# Designing a minibinder against a tetratricopeptide repeat protein

The target is a tetratricopeptide repeat protein from Gammaproteobacteria.

Target sequence: YRKAAEQGDADAQLNLGAMYAIGRGVKQDDVEAVKWFRKAAEQGHAEAQNGLGMMYKGRLGVKQDYFKAVKWYRKAA

Starting binder: MSEDERKKFEIIARLKEAREEAKRVRAAHPEFSEELRRIIAHAEFFIDIAQRKFRKYSAAQLAEKLDIVEGALERVKRAAQ

Modelled complex:
């Protein structure tokens, strides 16, 4: 997934973000997970926008921020 | 029902089973609670994707998401032995 994610494939970026978030095949790293989810979300990938909302709401690698969670959930809708 | 649709339903079922197994492992192994919380959250996230965007994703794409969850859960289960 790394090669496709670096080339801008939004679903590959989502997958790479998830791999970092739960430590699949890489050392678990919440900062890297948010980075890759954000790259996909900024391309308009609705599932990644929803994933960022989940991470901000659930304190998954970022400071809990309900305003940012709503912002990303709203973009995903 | 097409072969692709059948595979997608099976993948969704496996995601749900992985979620439930992760919950069982978390209850049994408090030392892995945070790691398993992340796995459970991502399993739920991928289940929601697979159900809400069923037509958008191929079985191969959903299998990639299943592999991420199952691989992470397998690693934790080995570590807990």
């Amino acid at each position: 997934y790394r090669k496709a994610a670096e080339q801008g494939d939004a679903d590959a970026q989502l997958n790479l973000g998830a791999m970092y978030a739960i430590g699949r095949g890489v050392k678990q790293d919440d900062v890297e997970a948010v980075k890759w989810f954000r790259k996909a979300a900024e391309q308009g990938h609705a599932e990644a926008q929803n994933g960022l909302g989940m991470m901000y709401k659930g304190r998954l690698g970022v400071k809990q921020d309900y305003f940012k969670a709503v912002k990303w959930y709203r973009k995903a809708a | 029902m097409s072969e692709d649709e059948r595979k997608k339903f099976e993948i969704i079922a496996r995601l749900k089973e992985a979620r439930e197994e992760a919950k069982r492992v978390r209850a049994a192994h408090p030392e892995f609670s945070e790691e398993l919380r992340r796995i459970i959250a991502h399993a739920e996230f991928f289940i929601d994707i697979a159900q809400r965007k069923f037509r958008k994703y191929s079985a191969a794409q959903l299998a990639e998401k299943l592999d991420i969850v199952e691989g992470a859960l397998e690693r934790v289960k080995r570590a807990a032995q």

All structures and outcomes here are computed predictions, not laboratory measurements.

## Alanine in place of Arg38, tyrosine in place of Lys65

Q: How does the binder fare with alanine in place of Arg38 (helix 2) and tyrosine in place of Lys65 (helix 3)?

A: It is predicted to bind far worse, so the starting design stays. Arg38 forms a salt bridge with target Asp30, while Lys65 pairs with target Asp11 and hydrogen-bonds to Asn15. The variant cannot be placed reliably, and neither substitution can be blamed alone.

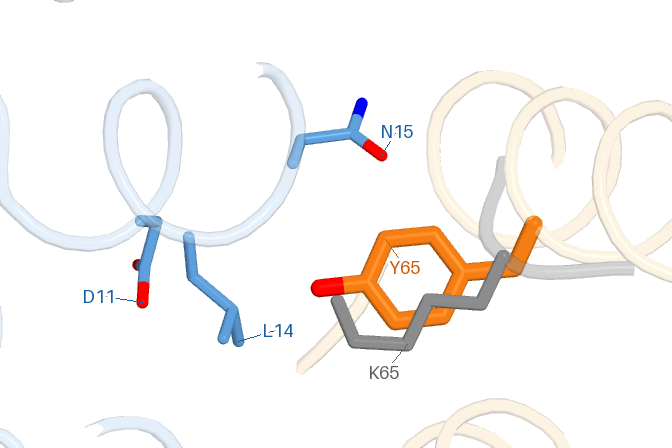
Tyrosine (orange) in place of Lys65 (gray), with target Asp11, Leu14 and Asn15 (blue). Throughout, dashed lines are the polar contacts of just the one model drawn; a bond that most other predictions lack is treated as absent in the text.

## Phenylalanine in place of His42, tyrosine in place of Glu64

Q: What do phenylalanine at 42 (helix 2) and tyrosine at 64 (helix 3) do together?

A: They are expected to enhance affinity, and both carry forward. Phe42 keeps histidine's contacts with target Ala18, Ala21 and Ile22 and adds Phe37 and Met54. Tyr64 packs against target Tyr1, Asn15 and Met19, giving up a hydrogen bond to Asn15 but removing a negative charge near Asp11. Either substitution could contribute.

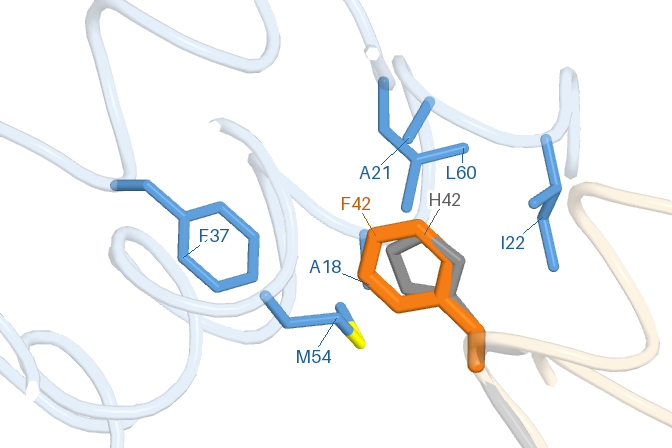
Phenylalanine in place of His42, with target Ala18, Ala21, Ile22, Phe37 and Met54.

## Lysine in place of Arg38

Q: Does it matter which positive side chain occupies binder position 38?

A: Lysine outperforms arginine in silico and joins the best design so far. It retains the salt bridge to target Asp30 and also touches Leu60. Binder Ala41 now meets that leucine too, and binder Arg75 hydrogen-bonds to the backbone of target Gly23, suggesting a closer fit.

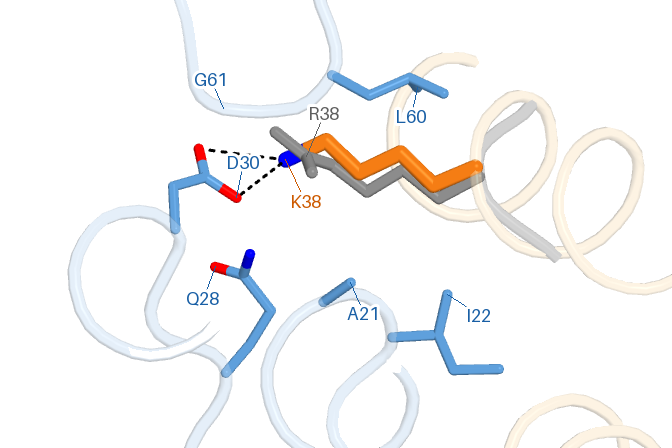
Lysine in place of Arg38, with target Asp30 and Leu60.

## Threonine in place of Lys53

Q: What happens with short, neutral threonine at position 53 of helix 2?

A: The substitution is computed to be unfavorable and is dropped. Lys53 lies against target Glu47 and forms a salt bridge with it, whereas threonine hardly reaches it. Binder Tyr57 also loses its hydrogen bond to that glutamate.

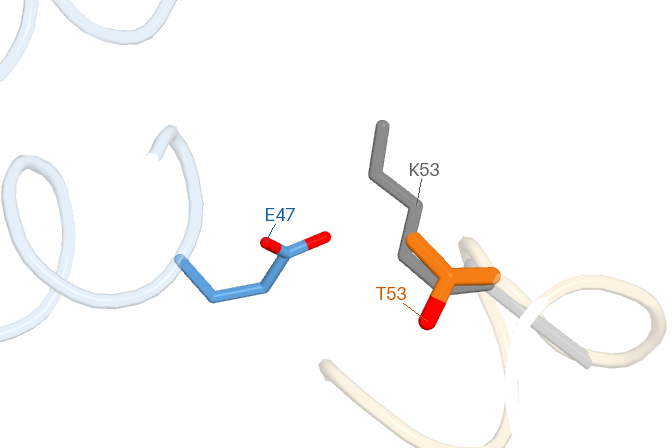
Threonine in place of Lys53, with target Glu47.

## Methionine in place of Ile49

Q: How does flexible methionine compare with branched isoleucine at position 49 of helix 2?

A: It is predicted to bind worse, so Ile49 stays. Methionine keeps the contact with target Glu47 and adds Leu14. Binder Arg52 gains a salt bridge to that glutamate, but binder Lys53, Lys56 and Tyr57 lose their polar bonds to it, which probably outweighs the gains.

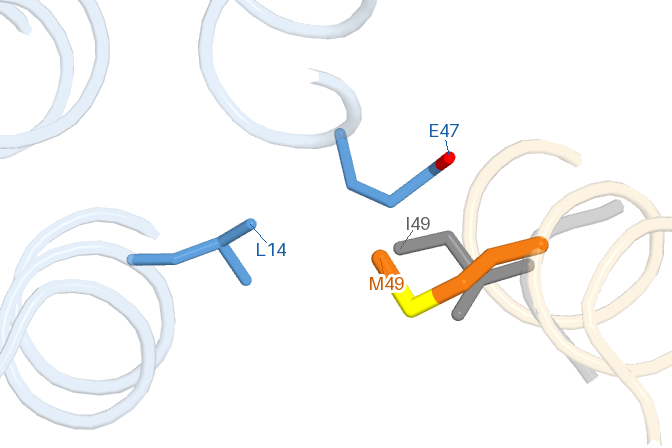
Methionine in place of Ile49, with target Leu14 and Glu47.

## Isoleucine in place of Tyr64

Q: What if a smaller, aliphatic side chain occupies binder position 64?

A: The variant underperforms in silico, and Tyr64 remains. Isoleucine still touches target Tyr1 and Asn15 but misses Met19, suggesting that tyrosine's reach is useful.

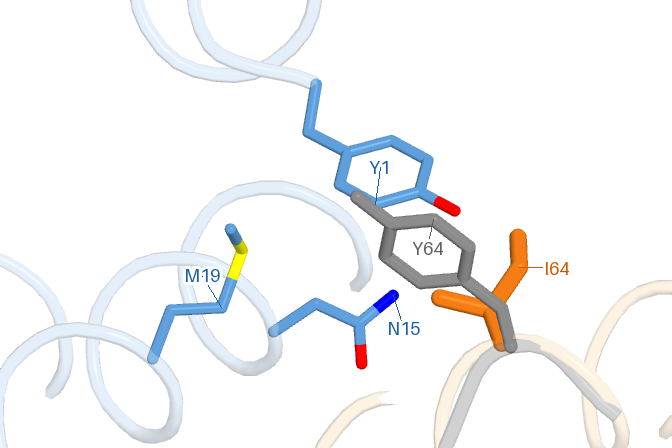
Isoleucine in place of Tyr64, with target Tyr1, Asn15 and Met19.

## Methionine in place of Ala41

Q: What comes of lengthening the side chain at position 41 of helix 2?

A: Methionine is computed to be favorable and is kept. Alanine touches only target Leu60, while methionine reaches Met54 as well. The wider nonpolar contact apparently outweighs a lost hydrogen bond between binder Arg37 and the backbone of target Arg59.

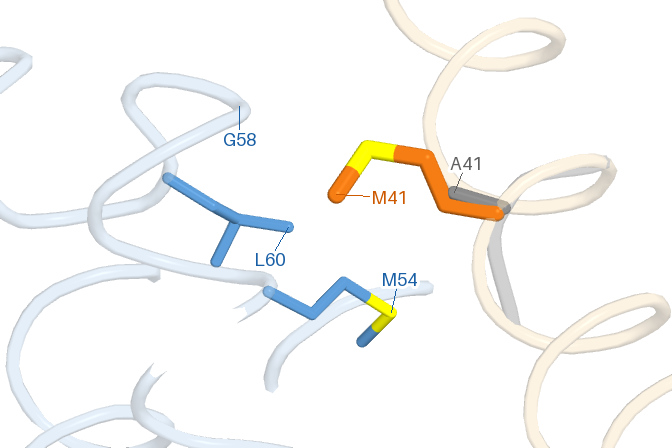
Methionine in place of Ala41, with target Met54, Gly58 and Leu60.

## Tyrosine in place of Phe42

Q: What does adding a hydroxyl to the binder's Phe42 ring do?

A: It is expected to reduce affinity, so Phe42 stays. Both rings touch the same target residues, leaving the result unexplained by contacts. One possibility is the cost of burying a polar group in nonpolar surroundings.

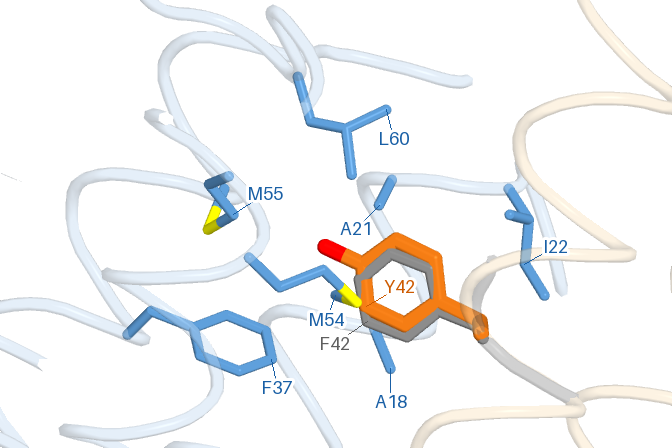
Tyrosine in place of Phe42, with target Ala18, Ala21, Ile22, Phe37 and Met54.

## Isoleucine in place of Tyr64, revisited

Q: Does isoleucine at 64 behave differently now that the binder carries Met41?

A: It again underperforms the best design so far in silico and is set aside. As before, contact with target Met19 disappears while Tyr1 and Asn15 stay within reach.

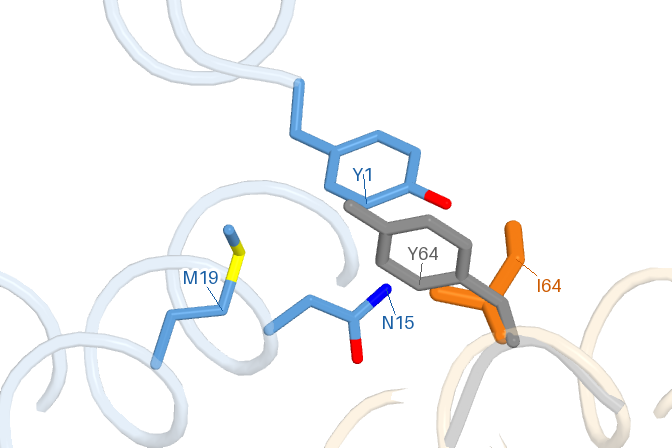
Isoleucine in place of Tyr64, beside target Tyr1, Asn15 and Met19.

## Leucine in place of Lys38

Q: How does a nonpolar side chain fare at binder position 38?

A: The variant is predicted to bind worse, and Lys38 is retained. Leucine preserves the packing against target Leu60 but cannot form the salt bridge with Asp30, so the charge seems to matter.

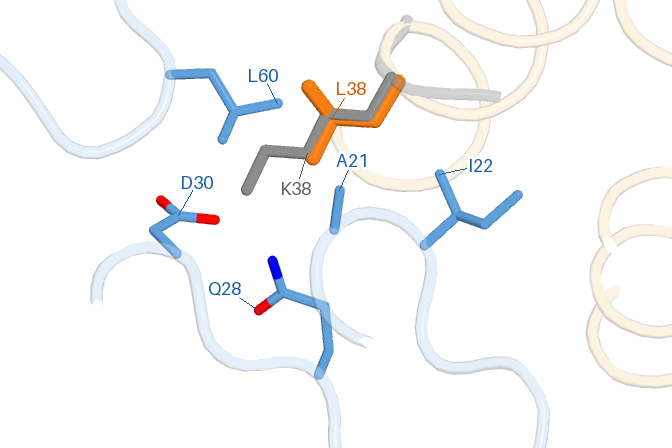
Leucine in place of Lys38, with target Asp30 and Leu60.

## Isoleucine in place of Arg37

Q: What follows from putting isoleucine at position 37 of helix 2?

A: This is computed to be unfavorable, so Arg37 stays. Arginine hydrogen-bonds to the backbone of target Gly58. Isoleucine, shorter and without a side-chain donor, finds no lasting contact.

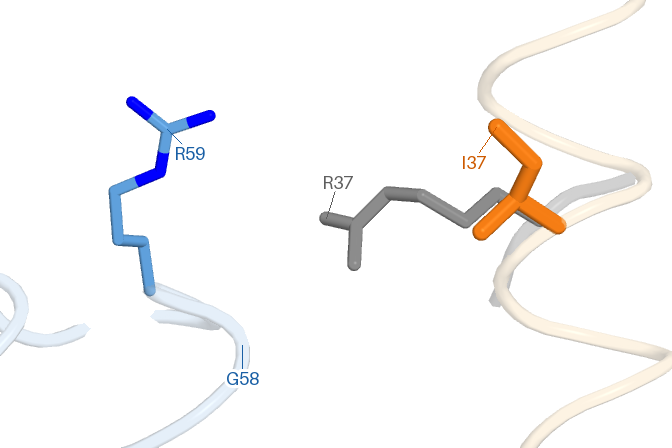
Isoleucine in place of Arg37, with target Gly58 and Arg59.

## Phenylalanine in place of Lys65

Q: What if binder position 65 alone becomes aromatic?

A: Phenylalanine is expected to reduce affinity sharply and is discarded. It trades lysine's salt bridge to target Asp11 and hydrogen bond to Asn15 for contact with Leu14, which binder Phe46 stops touching. Losing those polar bonds may also have hurt the earlier Tyr65 variant.

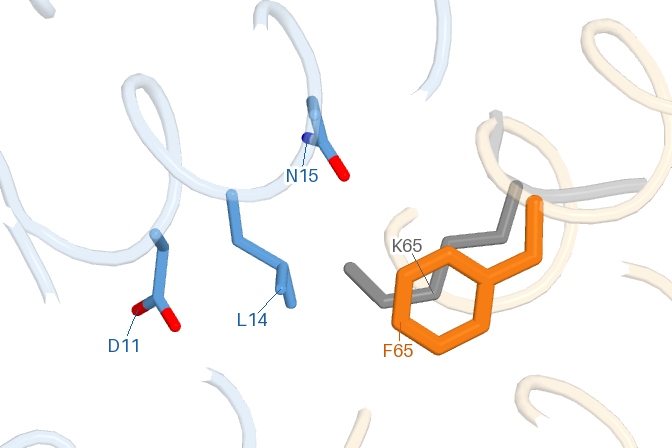
Phenylalanine in place of Lys65, with target Asp11, Leu14 and Asn15.

## Histidine in place of Phe42

Q: What happens when binder position 42 returns to histidine?

A: The variant is predicted to bind far worse, so Phe42 remains. The smaller, more polar ring loses target Phe37 while keeping the other contacts. This isolates position 42 and suggests that phenylalanine contributed to the earlier gain alongside Tyr64.

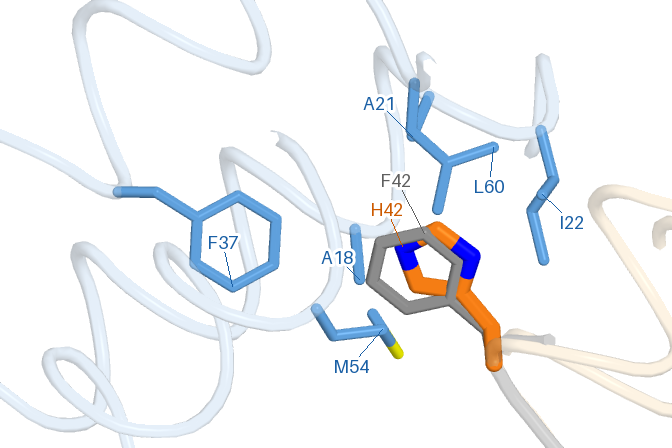
Histidine in place of Phe42, with target Ala18, Ala21, Ile22, Phe37 and Met54.

## Leucine in place of Phe42, asparagine in place of Lys53

Q: How do leucine at 42 and asparagine at 53 work together in the binder?

A: The pair underperforms greatly in silico, and neither is kept. Leu42 touches target Ala18 and Ile22 but loses Ala21, Phe37 and Met54. Asn53 replaces the salt bridge to target Glu47 with a hydrogen bond. Binder Met41 and Phe46 also lose target Leu60 and Leu14, respectively. Each substitution's share is unknown.

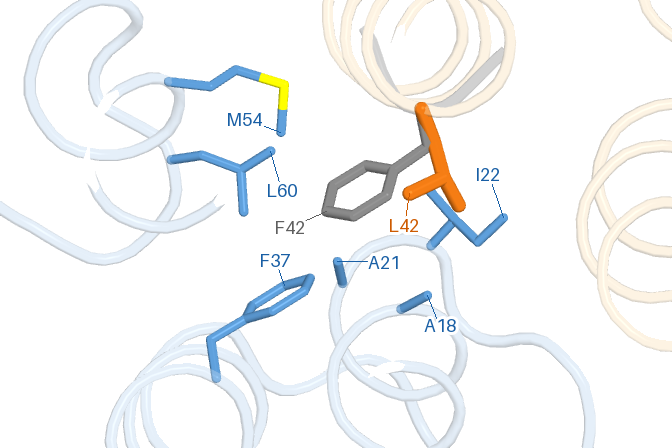
Leucine in place of Phe42, with target Ala18, Ala21, Ile22, Phe37 and Met54.

## Tryptophan in place of Ile68

Q: What does a larger hydrophobic side chain do at position 68 of helix 3?

A: Tryptophan is computed to be highly unfavorable, and Ile68 stays. Isoleucine nestles among target Asn15, Ala18, Met19, Ile22 and Arg24. The variant has no dependable bound arrangement, perhaps because tryptophan is too bulky for that space.

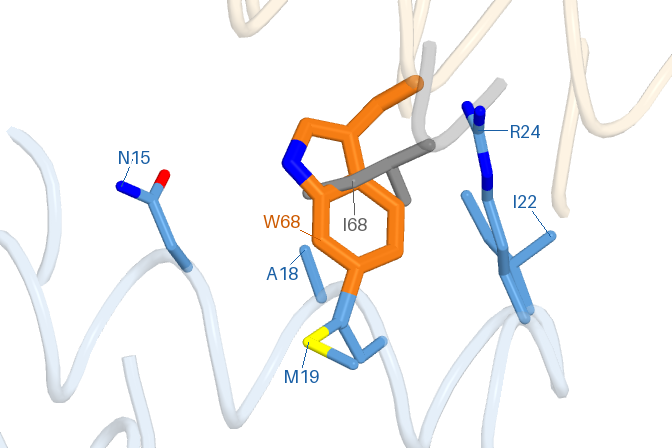
Tryptophan in place of Ile68, with target Asn15, Ala18, Met19, Ile22 and Arg24.

## Lysine in place of Ile49

Q: What about a positive charge at binder position 49, beside target Glu47?

A: The variant is predicted to bind much worse and is dropped. Lysine touches target Glu47 without forming a salt bridge and hydrogen-bonds to target Asn50, which binder Phe45 now also meets. Binder Tyr57 loses both its packing and its hydrogen bond with the glutamate, a plausible source of the penalty.

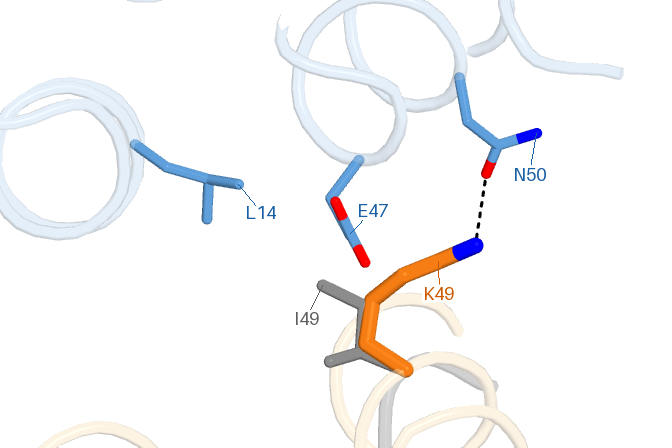
Lysine in place of Ile49, with target Leu14, Glu47 and Asn50.

## Isoleucine in place of Met41

Q: How does a branched side chain compare at binder position 41?

A: Isoleucine underperforms in silico, so Met41 stays. Both touch target Met54 and Leu60, and the contacts do not explain the difference. Methionine's flexibility or greater helix preference may contribute.

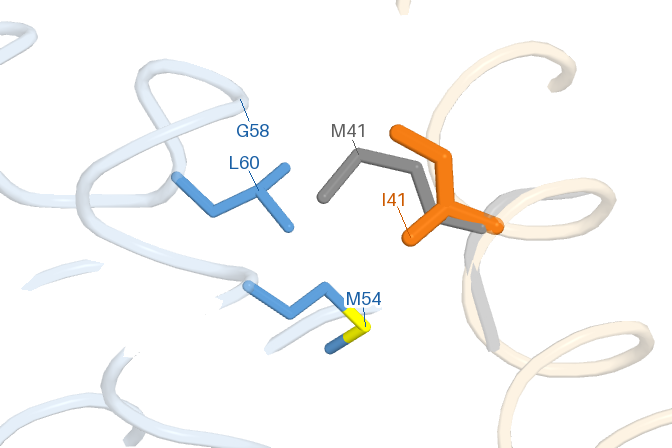
Isoleucine in place of Met41, with target Met54, Gly58 and Leu60.

## The final design and what the target wants

The best design overall has lysine in place of Arg38, methionine in place of Ala41, phenylalanine in place of His42 and tyrosine in place of Glu64. It is predicted to bind far better than the start, with a confidently modelled interface.

Final binder: MSEDERKKFEIIARLKEAREEAKRVRAAHPEFSEELRKIIMFAEFFIDIAQRKFRKYSAAQLAYKLDIVEGALERVKRAAQ

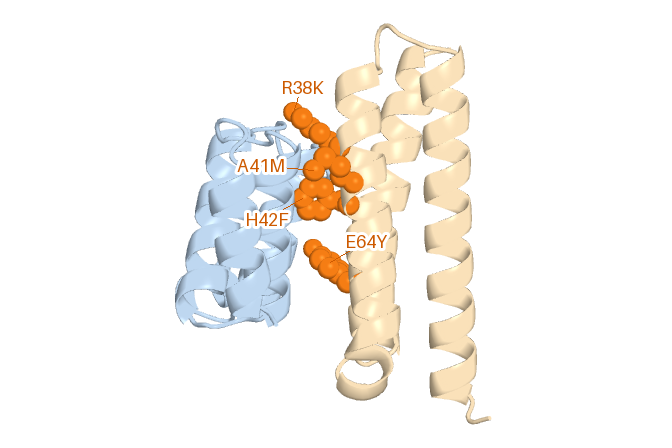
The final complex, with the target pale blue, the binder pale orange and the substituted side chains as orange spheres.

The predictions favor a closely fitted nonpolar center. Binder Phe42 spans the target patch of Ala18, Ala21, Ile22, Phe37 and Met54, and does better than histidine or tyrosine. Binder Met41 covers target Met54 and Leu60, while binder Tyr64 and Ile68 both reach target Met19. Binder Phe45 and Phe46 add packing, though neither is varied here.

Around that center, the predictions favor long, positive side chains on the binder: Lys38 for target Asp30, Lys65 for target Asp11 and Asn15, Lys53 for target Glu47, and Arg37 for the backbone of target Gly58. Isoleucine at binder position 49 preserves the polar bonds around target Glu47. The changes to avoid are trading these polar bonds for nonpolar contact, adding polarity at 42, shortening the side chain at 41 or 64, and putting a residue as bulky as tryptophan at 68.